# An antibody Fv against a DUF2171 domain-containing protein from Thermaceae

Target sequence: MHWQTIDQYEDFQLGTEIVWLSSDGVLRGSISEMAQSPEGTVFWLSCAPFWVKPEAVRHAAAHWKASSFSQPPTHP

Starting Fv, with heavy and light chains each numbered sequentially: VH: EVQLQQSGPELVKPGASVKISCKASGYTSTEDVMNWVKQSHGKNLEWIGLIRASLDYARYNQKFKGKATLTVDKSSRTAYMELLSLTSEDSAVYYCARTQYGKVGMDVWGAGTTVTVSS VL: DIQMTQTTSSLSASLGDRVTISCRASQDIENNLHWYQQKPDGTVNLLIFYTSNLHSGVPSRFSGSGSGTDYSLTISNLEQEDIATYFCQQDYGTGATFGGGTKLEIK

The two are predicted to dock like this:
Amino acid sequence: MHWQTIDQYEDFQLGTEIVWLSSDGVLRGSISEMAQSPEGTVFWLSCAPFWVKPEAVRHAAAHWKASSFSQPPTHP
Amino acid sequence: EVQLQQSGPELVKPGASVKISCKASGYTSTEDVMNWVKQSHGKNLEWIGLIRASLDYARYNQKFKGKATLTVDKSSRTAYMELLSLTSEDSAVYYCARTQYGKVGMDVWGAGTTVTVSS
Amino acid sequence: DIQMTQTTSSLSASLGDRVTISCRASQDIENNLHWYQQKPDGTVNLLIFYTSNLHSGVPSRFSGSGSGTDYSLTISNLEQEDIATYFCQQDYGTGATFGGGTKLEIK
Repeated sequence: MHWQTIDQYEDFQLGTEIVWLSSDGVLRGSISEMAQSPEGTVFWLSCAPFWVKPEAVRHAAAHWKASSFSQPPTHP
Repeated sequence: EVQLQQSGPELVKPGASVKISCKASGYTSTEDVMNWVKQSHGKNLEWIGLIRASLDYARYNQKFKGKATLTVDKSSRTAYMELLSLTSEDSAVYYCARTQYGKVGMDVWGAGTTVTVSS
Repeated sequence: DIQMTQTTSSLSASLGDRVTISCRASQDIENNLHWYQQKPDGTVNLLIFYTSNLHSGVPSRFSGSGSGTDYSLTISNLEQEDIATYFCQQDYGTGATFGGGTKLEIK
């Protein structure tokens, strides 16, 4: 399988501050790796323990915090 | 409900390779993630890496790059780990452990596979 | 790599006691810290995920706390079945790291 590391995808790049919309709540982190293949694009996030698809990721905003589980995310 | 069934113990010679398996049964998703963990001397746990079955894409602890190869057979829901160029330092118990996609924590563990490397 | 330190490698306690097991990270892991129980027969169970969340089916006498670099697992009202080794594990950053474990014995 040919997965290639990339450094930009849409308006995301390495080091971009993000939130991950996990099943158990919203977690804040950053993008440390990106990879792409014919299967699609994945990110490695500092706050997630596996490869994450871009659909579950948003740019961080001041009102999104790692400790905020008060509003569970809508699943992608 | 979900169970991970690992292959039996292996006695192997230095320089050889070994491939151990981890078959999932019960309710599982192709989006789930299989981790592999080494336990040395009944104590130290080291994360080897993971593979996400639906993507056929692995991530490795840098320490185990070149030592371990992770693969999956989606149709049989079986994950594999191959260890190359074995030495006595590779003698350990190896666990597979599942993480549900979208969640955190390894919530289901196999019983472990003992690998013994001896001349 | 993020190192996880459990300074107490073993401890003994009496039935009914309250024990606390500590875990320290070499850097801020932003609550990405989980606790596992390994029984003497080798069986491994997830107890606590993301610092303080109790995994399904785990007795309420287990609890987790902490932030930043310092985390704790507390077992209240210690029972015989709690004889095990307890590991912390982080998954912040580039991969997972385990603590060295704390073996709990009942006097």

All structures and binding effects described here are computed predictions, not laboratory measurements.

## Round 1: heavy V33A

Problem: Heavy Val33, in CDR-H1, rests against target Phe50. How is V33A predicted to fare against the starting design?

Solution: Far better, and it becomes the working design. Alanine still touches target Phe50, and heavy Tyr101 gains a hydrogen bond to the target's Lys53 backbone. The smaller side chain may let the surfaces settle closer.

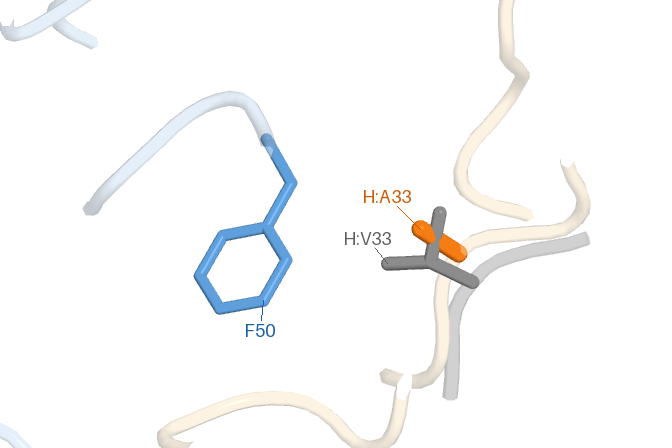
Heavy V33A beside target Phe50, with the old side chain gray, the new one orange and target residues blue. These views use one predicted model apiece and draw its polar contacts as dashes; only those that persist from model to model count as bonds in the text.

## Round 2: heavy R59N

Problem: Heavy Arg59, in CDR-H2, forms a salt bridge with target Glu33 and lies against target Trp44 and Trp51. In which direction does R59N push predicted binding?

Solution: Sharply downward, so arginine stays. The variant cannot be placed reliably on the target. Short, neutral asparagine presumably supplies neither the charge nor the reach.

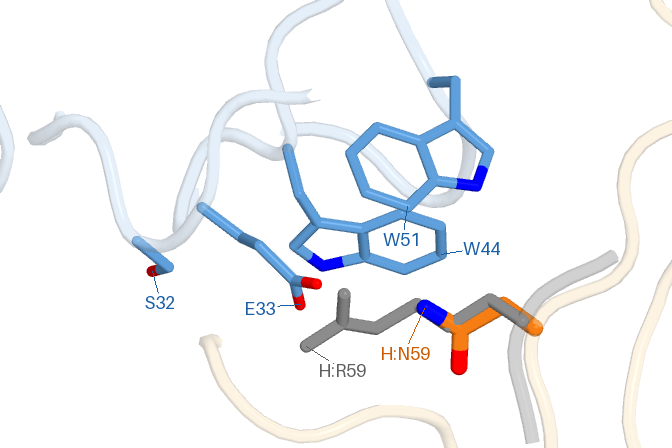
Heavy R59N with target Ser32, Glu33, Trp44 and Trp51.

## Round 3: heavy L50F + G102S

Problem: Heavy Leu50, in CDR-H2, contacts target Trp44 and Phe50. Heavy Gly102, in CDR-H3, hydrogen-bonds through its backbone to target Ser23. What is the predicted binding consequence of this pair?

Solution: Greatly reduced binding, and the pair is dropped. No dependable bound structure emerges. Both mutations add bulk at the interface, so either could cause crowding.

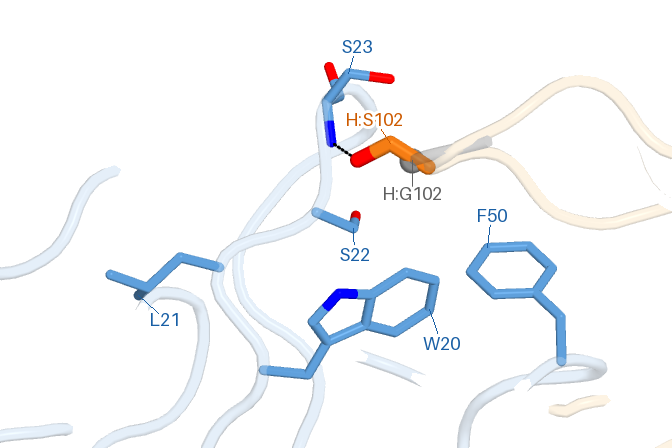
Heavy G102S with target Trp20, Leu21, Ser22, Ser23 and Phe50.

## Round 4: heavy A33K + light F49L

Problem: Heavy Ala33 touches target Phe50, and light Phe49, a framework residue, meets target Phe69. How does this pair change predicted affinity?

Solution: It lowers it greatly, and neither mutation is kept. The binding geometry becomes uncertain. A long, charged lysine plausibly fits poorly where alanine sat, though the light mutation may contribute.

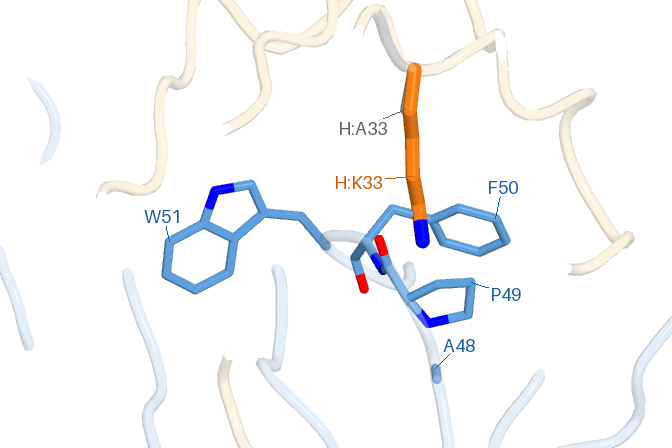
Heavy A33K, laid onto the earlier design's pose, with target Ala48, Pro49, Phe50 and Trp51.

## Round 5: heavy K103Q + light N32R

Problem: Heavy Lys103, in CDR-H3, lies against target Ser23. Light Asn32, in CDR-L1, grazes target Leu27 and Cys47. Is this pair expected to strengthen, weaken or preserve binding?

Solution: It weakens binding greatly, by this estimate, and is discarded. No reliable complex is obtained. Losing a positive charge near target Asp24 could matter, as could accommodating a large arginine.

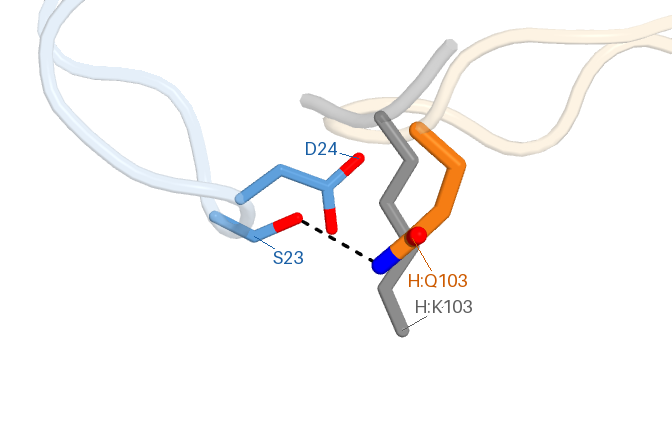
Heavy K103Q with target Ser23 and Asp24.

## Round 6: heavy R52Q + light D91S

Problem: Heavy Arg52, in CDR-H2, hydrogen-bonds to the target's Trp51 backbone. Light Asp91, in CDR-L3, sits against target Pro49. How does this variant fare in the prediction?

Solution: Better, and both mutations join the working design. Glutamine keeps the hydrogen bond and also nestles against target Trp51, as heavy Leu55 now does. Serine only brushes target Ser46, Ala48 and Pro49. Removing a positive charge near target Lys53 may help, as may removing a negative one beside nonpolar Pro49; their effects cannot be separated.

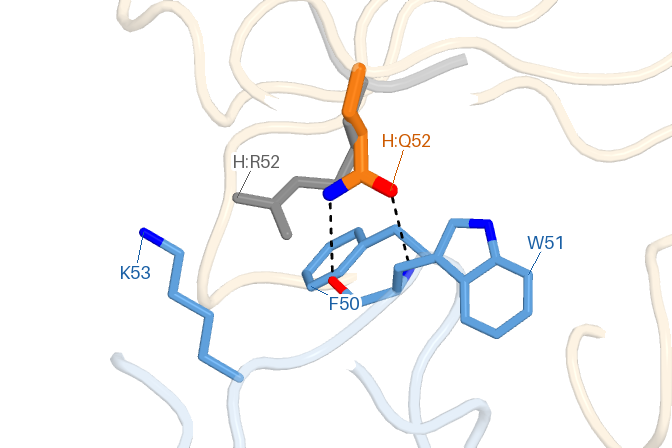
Heavy R52Q with target Phe50, Trp51 and Lys53.

## Round 7: heavy G102A + light N32I

Problem: Heavy Gly102 bonds through its backbone to target Ser23, while light Asn32 skims target Ser46 and Cys47. Which way does this pair move predicted binding?

Solution: Downward, so both are set aside. Isoleucine rests on target Cys47, and the heavy Val104 backbone gains a hydrogen bond to target Asp24. However, alanine retains only the backbone-to-backbone link with Ser23, and heavy Tyr101 loses its bond to target Lys53. Even a methyl group may shift CDR-H3, though isoleucine could share responsibility.

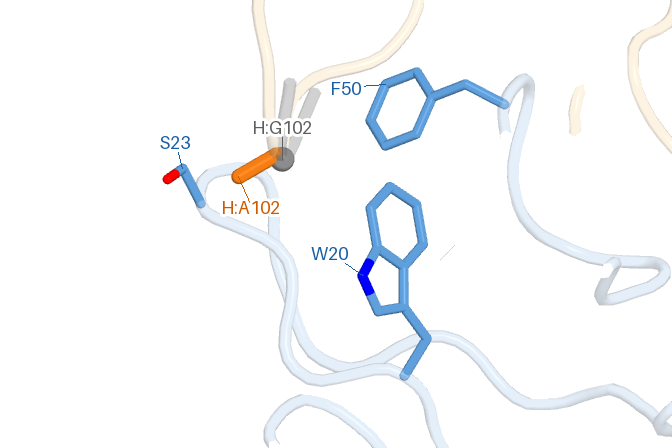
Heavy G102A with target Trp20, Ser23 and Phe50.

## Round 8: heavy A33M

Problem: Heavy Ala33 sits against target Phe50. In brief, what does A33M do to modelled binding?

Solution: It reduces it greatly, and alanine stays. Methionine still touches target Phe50, but heavy Leu50 loses that contact, heavy Gln52 stops packing against target Trp51, and heavy Tyr101 loses its bond to target Lys53. The longer side chain seems to wedge the surfaces apart.

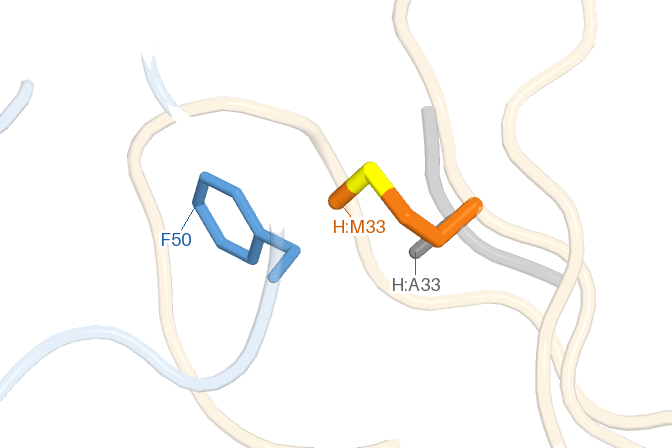
Heavy A33M beside target Phe50.

## Round 9: heavy L50I + light Y50K

Problem: Heavy Leu50 contacts target Trp44 and Phe50, and light Tyr50, in CDR-L2, leans on target Leu27. How is affinity expected to change?

Solution: It probably falls, and the pair is dropped. Both replacements keep those partners, and heavy Gln52 gains contact with target Phe50, so the contacts do not explain the decline. Isoleucine's branching may fit less well, or lysine may suit a nonpolar neighbour less than a ring does.

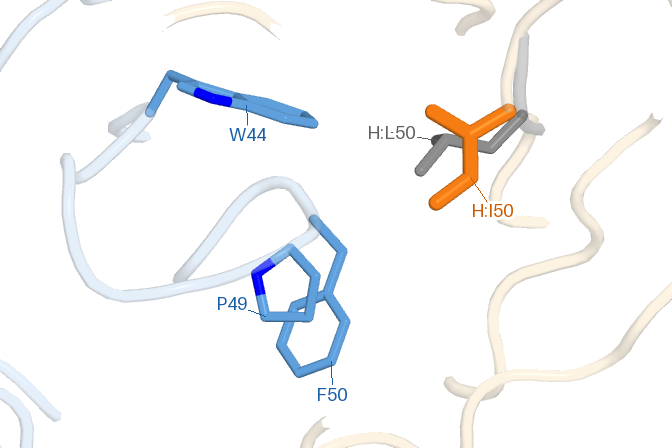
Heavy L50I with target Trp44, Pro49 and Phe50.

## Round 10: heavy L50T + R59L

Problem: Heavy Leu50 touches target Trp44 and Phe50. Heavy Arg59 pairs with target Glu33 and lies against target Trp44 and Trp51. What is your best estimate of the effect on binding?

Solution: Much weaker predicted binding, so neither is kept. Threonine loses target Phe50, while the new leucine keeps the tryptophans but cannot form the salt bridge. Heavy Glu31 and Tyr101 also lose their bonds to target Lys53, and heavy Lys103 leaves target Ser23. Together with round 2, this suggests that arginine's charge matters, though threonine may add to the loss.

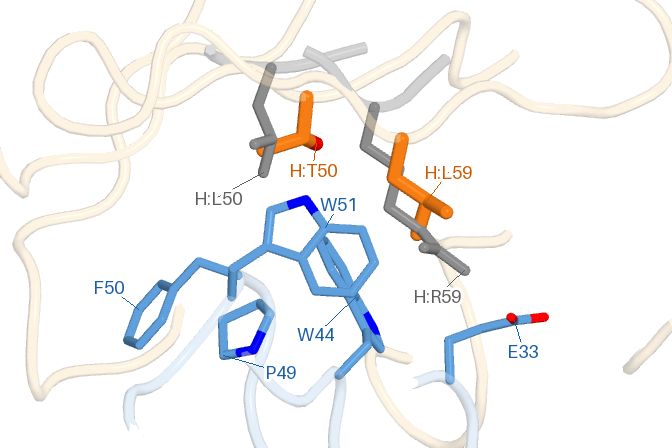
Heavy R59L + L50T with target Glu33, Trp44, Pro49, Phe50 and Trp51.

## Round 11: heavy E31D + Y57W

Problem: Heavy Glu31, in CDR-H1, forms a salt bridge with target Lys53. Heavy Tyr57, in CDR-H2, meets target Trp3, Ala35 and Trp51. How is this variant predicted to compare with the working design?

Solution: It fares better, and both mutations are carried forward. The partners are unchanged, so the reason is uncertain. Tryptophan may cover the nonpolar patch more fully, or the shorter aspartate may hold the salt bridge with less flexibility.

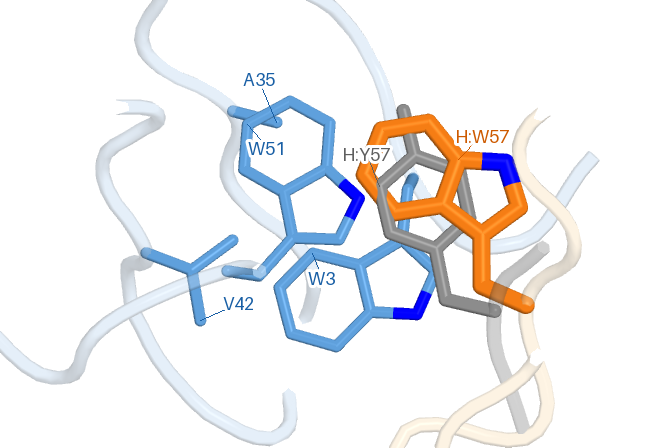
Heavy Y57W with target Trp3, Ala35, Val42 and Trp51.

## Round 12: light N31G + Y92H

Problem: Light Asn31, in CDR-L1, has no stable target contact, and light Tyr92, in CDR-L3, rests on target Ser46. In which direction does this pair push computed binding?

Solution: Essentially nowhere, and the working design stands. Glycine likewise has no steady partner. Histidine replaces the packing with a hydrogen bond to the target's Ser46 backbone, apparently an even trade.

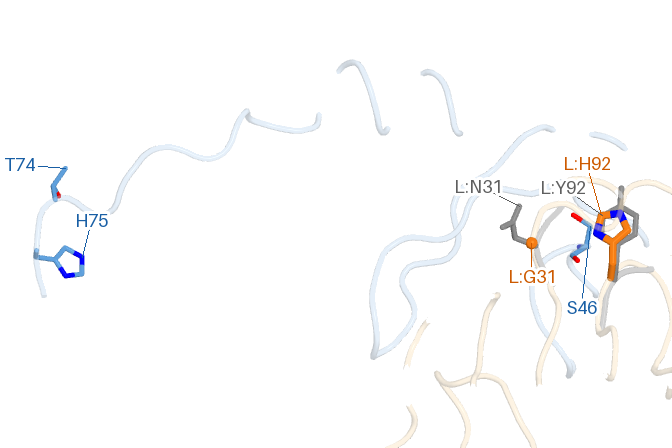
Light Y92H + N31G with target Ser46, Thr74 and His75.

## Round 13: light Y50F

Problem: Light Tyr50 leans on target Leu27. How would you summarise the predicted consequence of Y50F?

Solution: Roughly unaltered binding, and tyrosine stays. Phenylalanine makes the same contact, suggesting that the hydroxyl adds little.

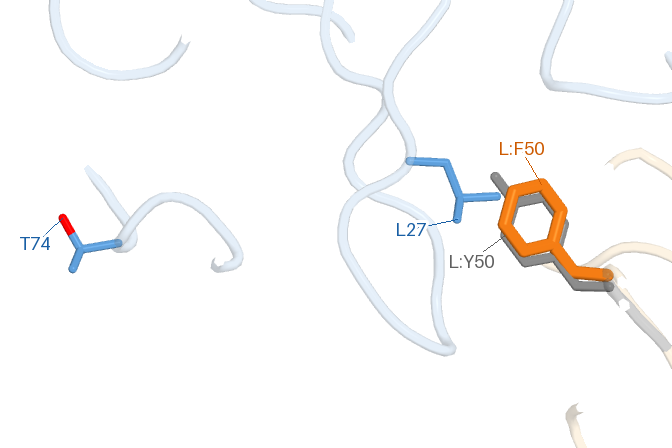
Light Y50F with target Leu27 and Thr74.

## Round 14: heavy A33D

Problem: Heavy Ala33 contacts target Phe50. How does A33D change predicted affinity?

Solution: It lowers it sharply, and alanine is retained. Aspartate still touches target Phe50, and heavy Gln52 gains that contact too. The likely cost is shielding a charge from water beside a nonpolar ring, in a spot where larger side chains have already fared worse.

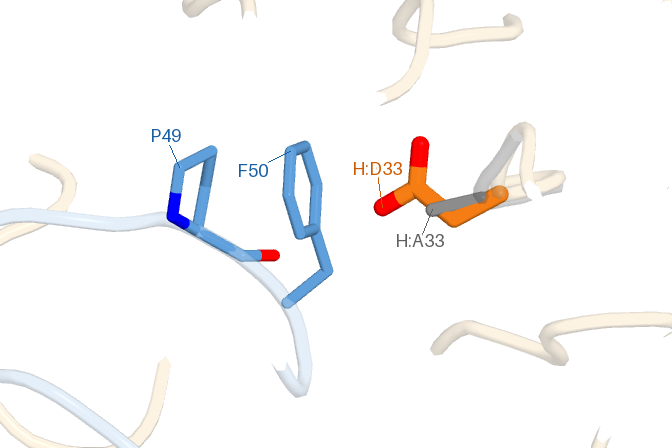
Heavy A33D with target Pro49 and Phe50.

## Round 15: heavy D31S + L50F

Problem: Heavy Asp31 forms a salt bridge with target Lys53, and heavy Leu50 now only grazes target Trp44, Pro49 and Phe50. Is binding expected to strengthen, weaken or hold?

Solution: It weakens greatly, by this estimate, and the pair is discarded. Serine has no steady partner, while phenylalanine presses against target Trp44, Phe50 and Trp51. The lost salt bridge may outweigh that packing, or the ring may be too bulky, which would also fit round 3.

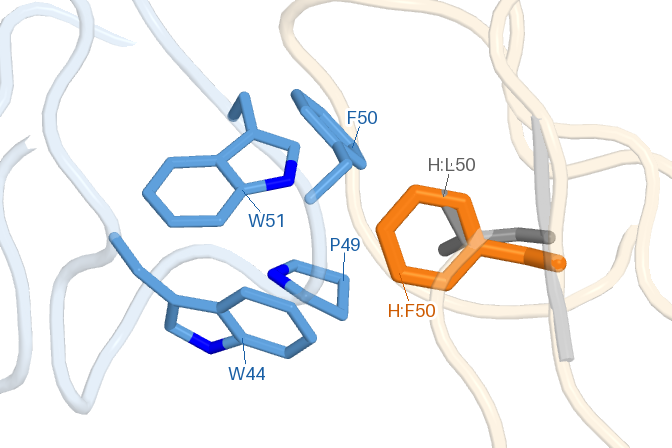
Heavy L50F with target Trp44, Pro49, Phe50 and Trp51.

## Round 16: heavy S54L + Y101L

Problem: Heavy Ser54, in CDR-H2, brushes target Glu39. Heavy Tyr101, in CDR-H3, contacts target Phe50 and Val52 and hydrogen-bonds to the target's Lys53 backbone. How does this variant fare in the prediction?

Solution: Worse, so neither mutation is kept. Heavy Leu54 grazes target Lys53, and heavy Leu101 keeps only target Phe50. Heavy Gln52 gains contact with Phe50, but heavy Asp31 loses its salt bridge. Weaker anchoring around Lys53 is the likely cause, and either mutation could contribute.

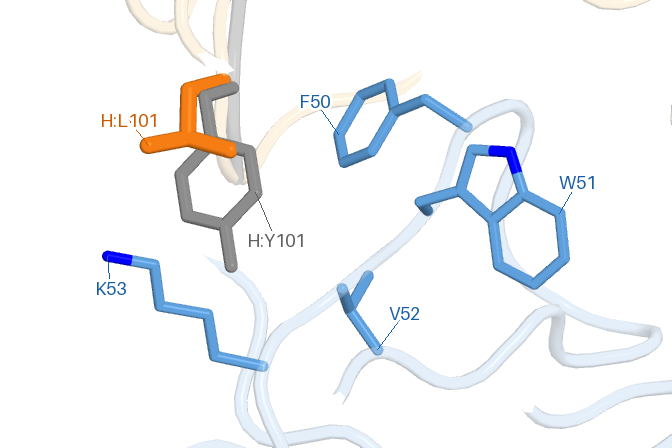
Heavy Y101L with target Phe50, Trp51, Val52 and Lys53.

## Round 17: light F49I + T94F

Problem: Light Phe49 now lies against target Asp24, and light Thr94, in CDR-L3, skims target Glu33 and Trp44. Which way does this pair move predicted binding?

Solution: It stays about level, and the working design stands. Isoleucine makes only slight contact with target Asp24, while light Phe94 hydrogen-bonds to target Trp44 through its backbone rather than using its ring. These changes may be minor or may cancel.

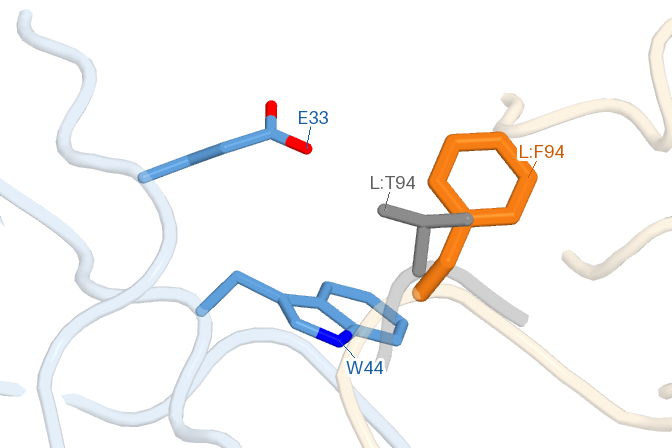
Light T94F with target Glu33 and Trp44.

## Round 18: light D28R + Y92W

Problem: Light Asp28, in CDR-L1, has no lasting target contact, and light Tyr92 rests on target Ser46. What is the computed binding consequence of this pair?

Solution: Essentially unaltered binding, and neither is adopted. Arginine also finds no steady partner. Tryptophan spreads over target Gly29, Ser46 and Cys47, and light Gly93 gains a backbone hydrogen bond with Ser46. Extra contact here appears to bring little benefit.

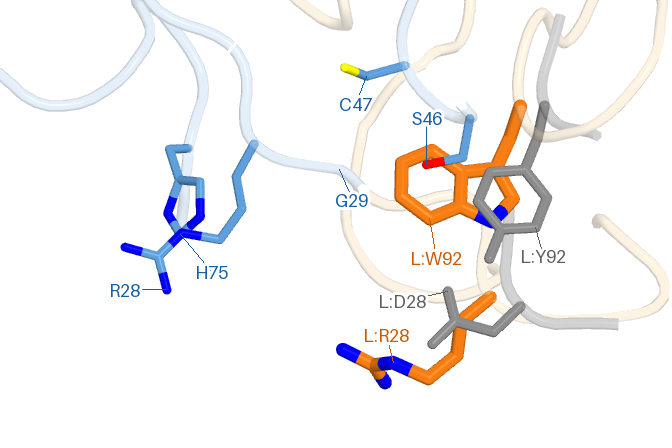
Light Y92W + D28R with target Arg28, Gly29, Ser46, Cys47 and His75.

## The final design

The best design comes from round 11 and carries heavy E31D + V33A + R52Q + Y57W and light D91S. It is predicted to bind far better than the start, with a confidently modelled interface.

Final sequence: VH: EVQLQQSGPELVKPGASVKISCKASGYTSTDDAMNWVKQSHGKNLEWIGLIQASLDWARYNQKFKGKATLTVDKSSRTAYMELLSLTSEDSAVYYCARTQYGKVGMDVWGAGTTVTVSS VL: DIQMTQTTSSLSASLGDRVTISCRASQDIENNLHWYQQKPDGTVNLLIFYTSNLHSGVPSRFSGSGSGTDYSLTISNLEQEDIATYFCQQSYGTGATFGGGTKLEIK

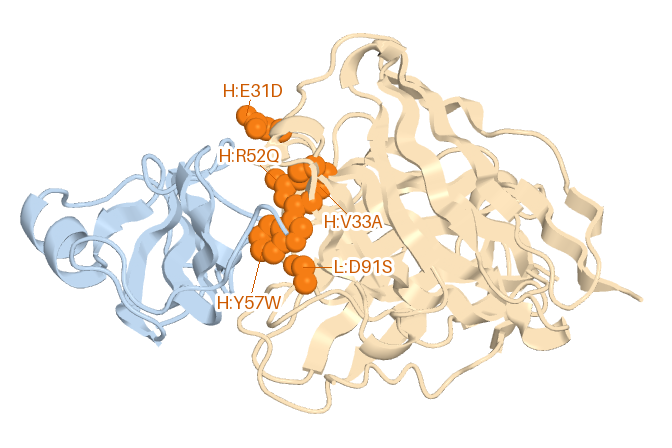
The whole final complex, with the target pale blue, the binder pale orange and side chains that differ from the start as orange spheres.

## What this target wants

The predictions favor a close fit around the target's Trp44 and Pro49 to Lys53, carried mainly by the heavy chain. Against target Phe50, they favor a small, nonpolar alanine at heavy 33: valine, methionine and aspartate all fare far worse. Heavy 50 is safest as leucine, although its replacements appear only in pairs.

They also favor complementary charges, with heavy Arg59 opposite target Glu33 and an acid at heavy 31 opposite target Lys53. Heavy Tyr101 offers a ring to target Phe50 and Val52 and a hydrogen bond to the Lys53 backbone. Heavy Gly102 and Lys103 engage target Ser23, with the lysine also pairing with Asp24, while heavy Val104 covers target Trp20 and Pro49.

Neutral residues at heavy 52 and light 91 are favored as a pair. So are aspartate at heavy 31 and tryptophan at heavy 57, the latter joining heavy Leu55 against target Trp3 and Trp51. The light chain appears more tolerant, accepting tyrosine or phenylalanine at 50 and several aromatic side chains at 92.

The changes to avoid, by these predictions, are adding bulk or charge at heavy 33, giving up the salt bridges from heavy 31 and 59, and, more tentatively, replacing heavy Tyr101, Gly102 or Lys103.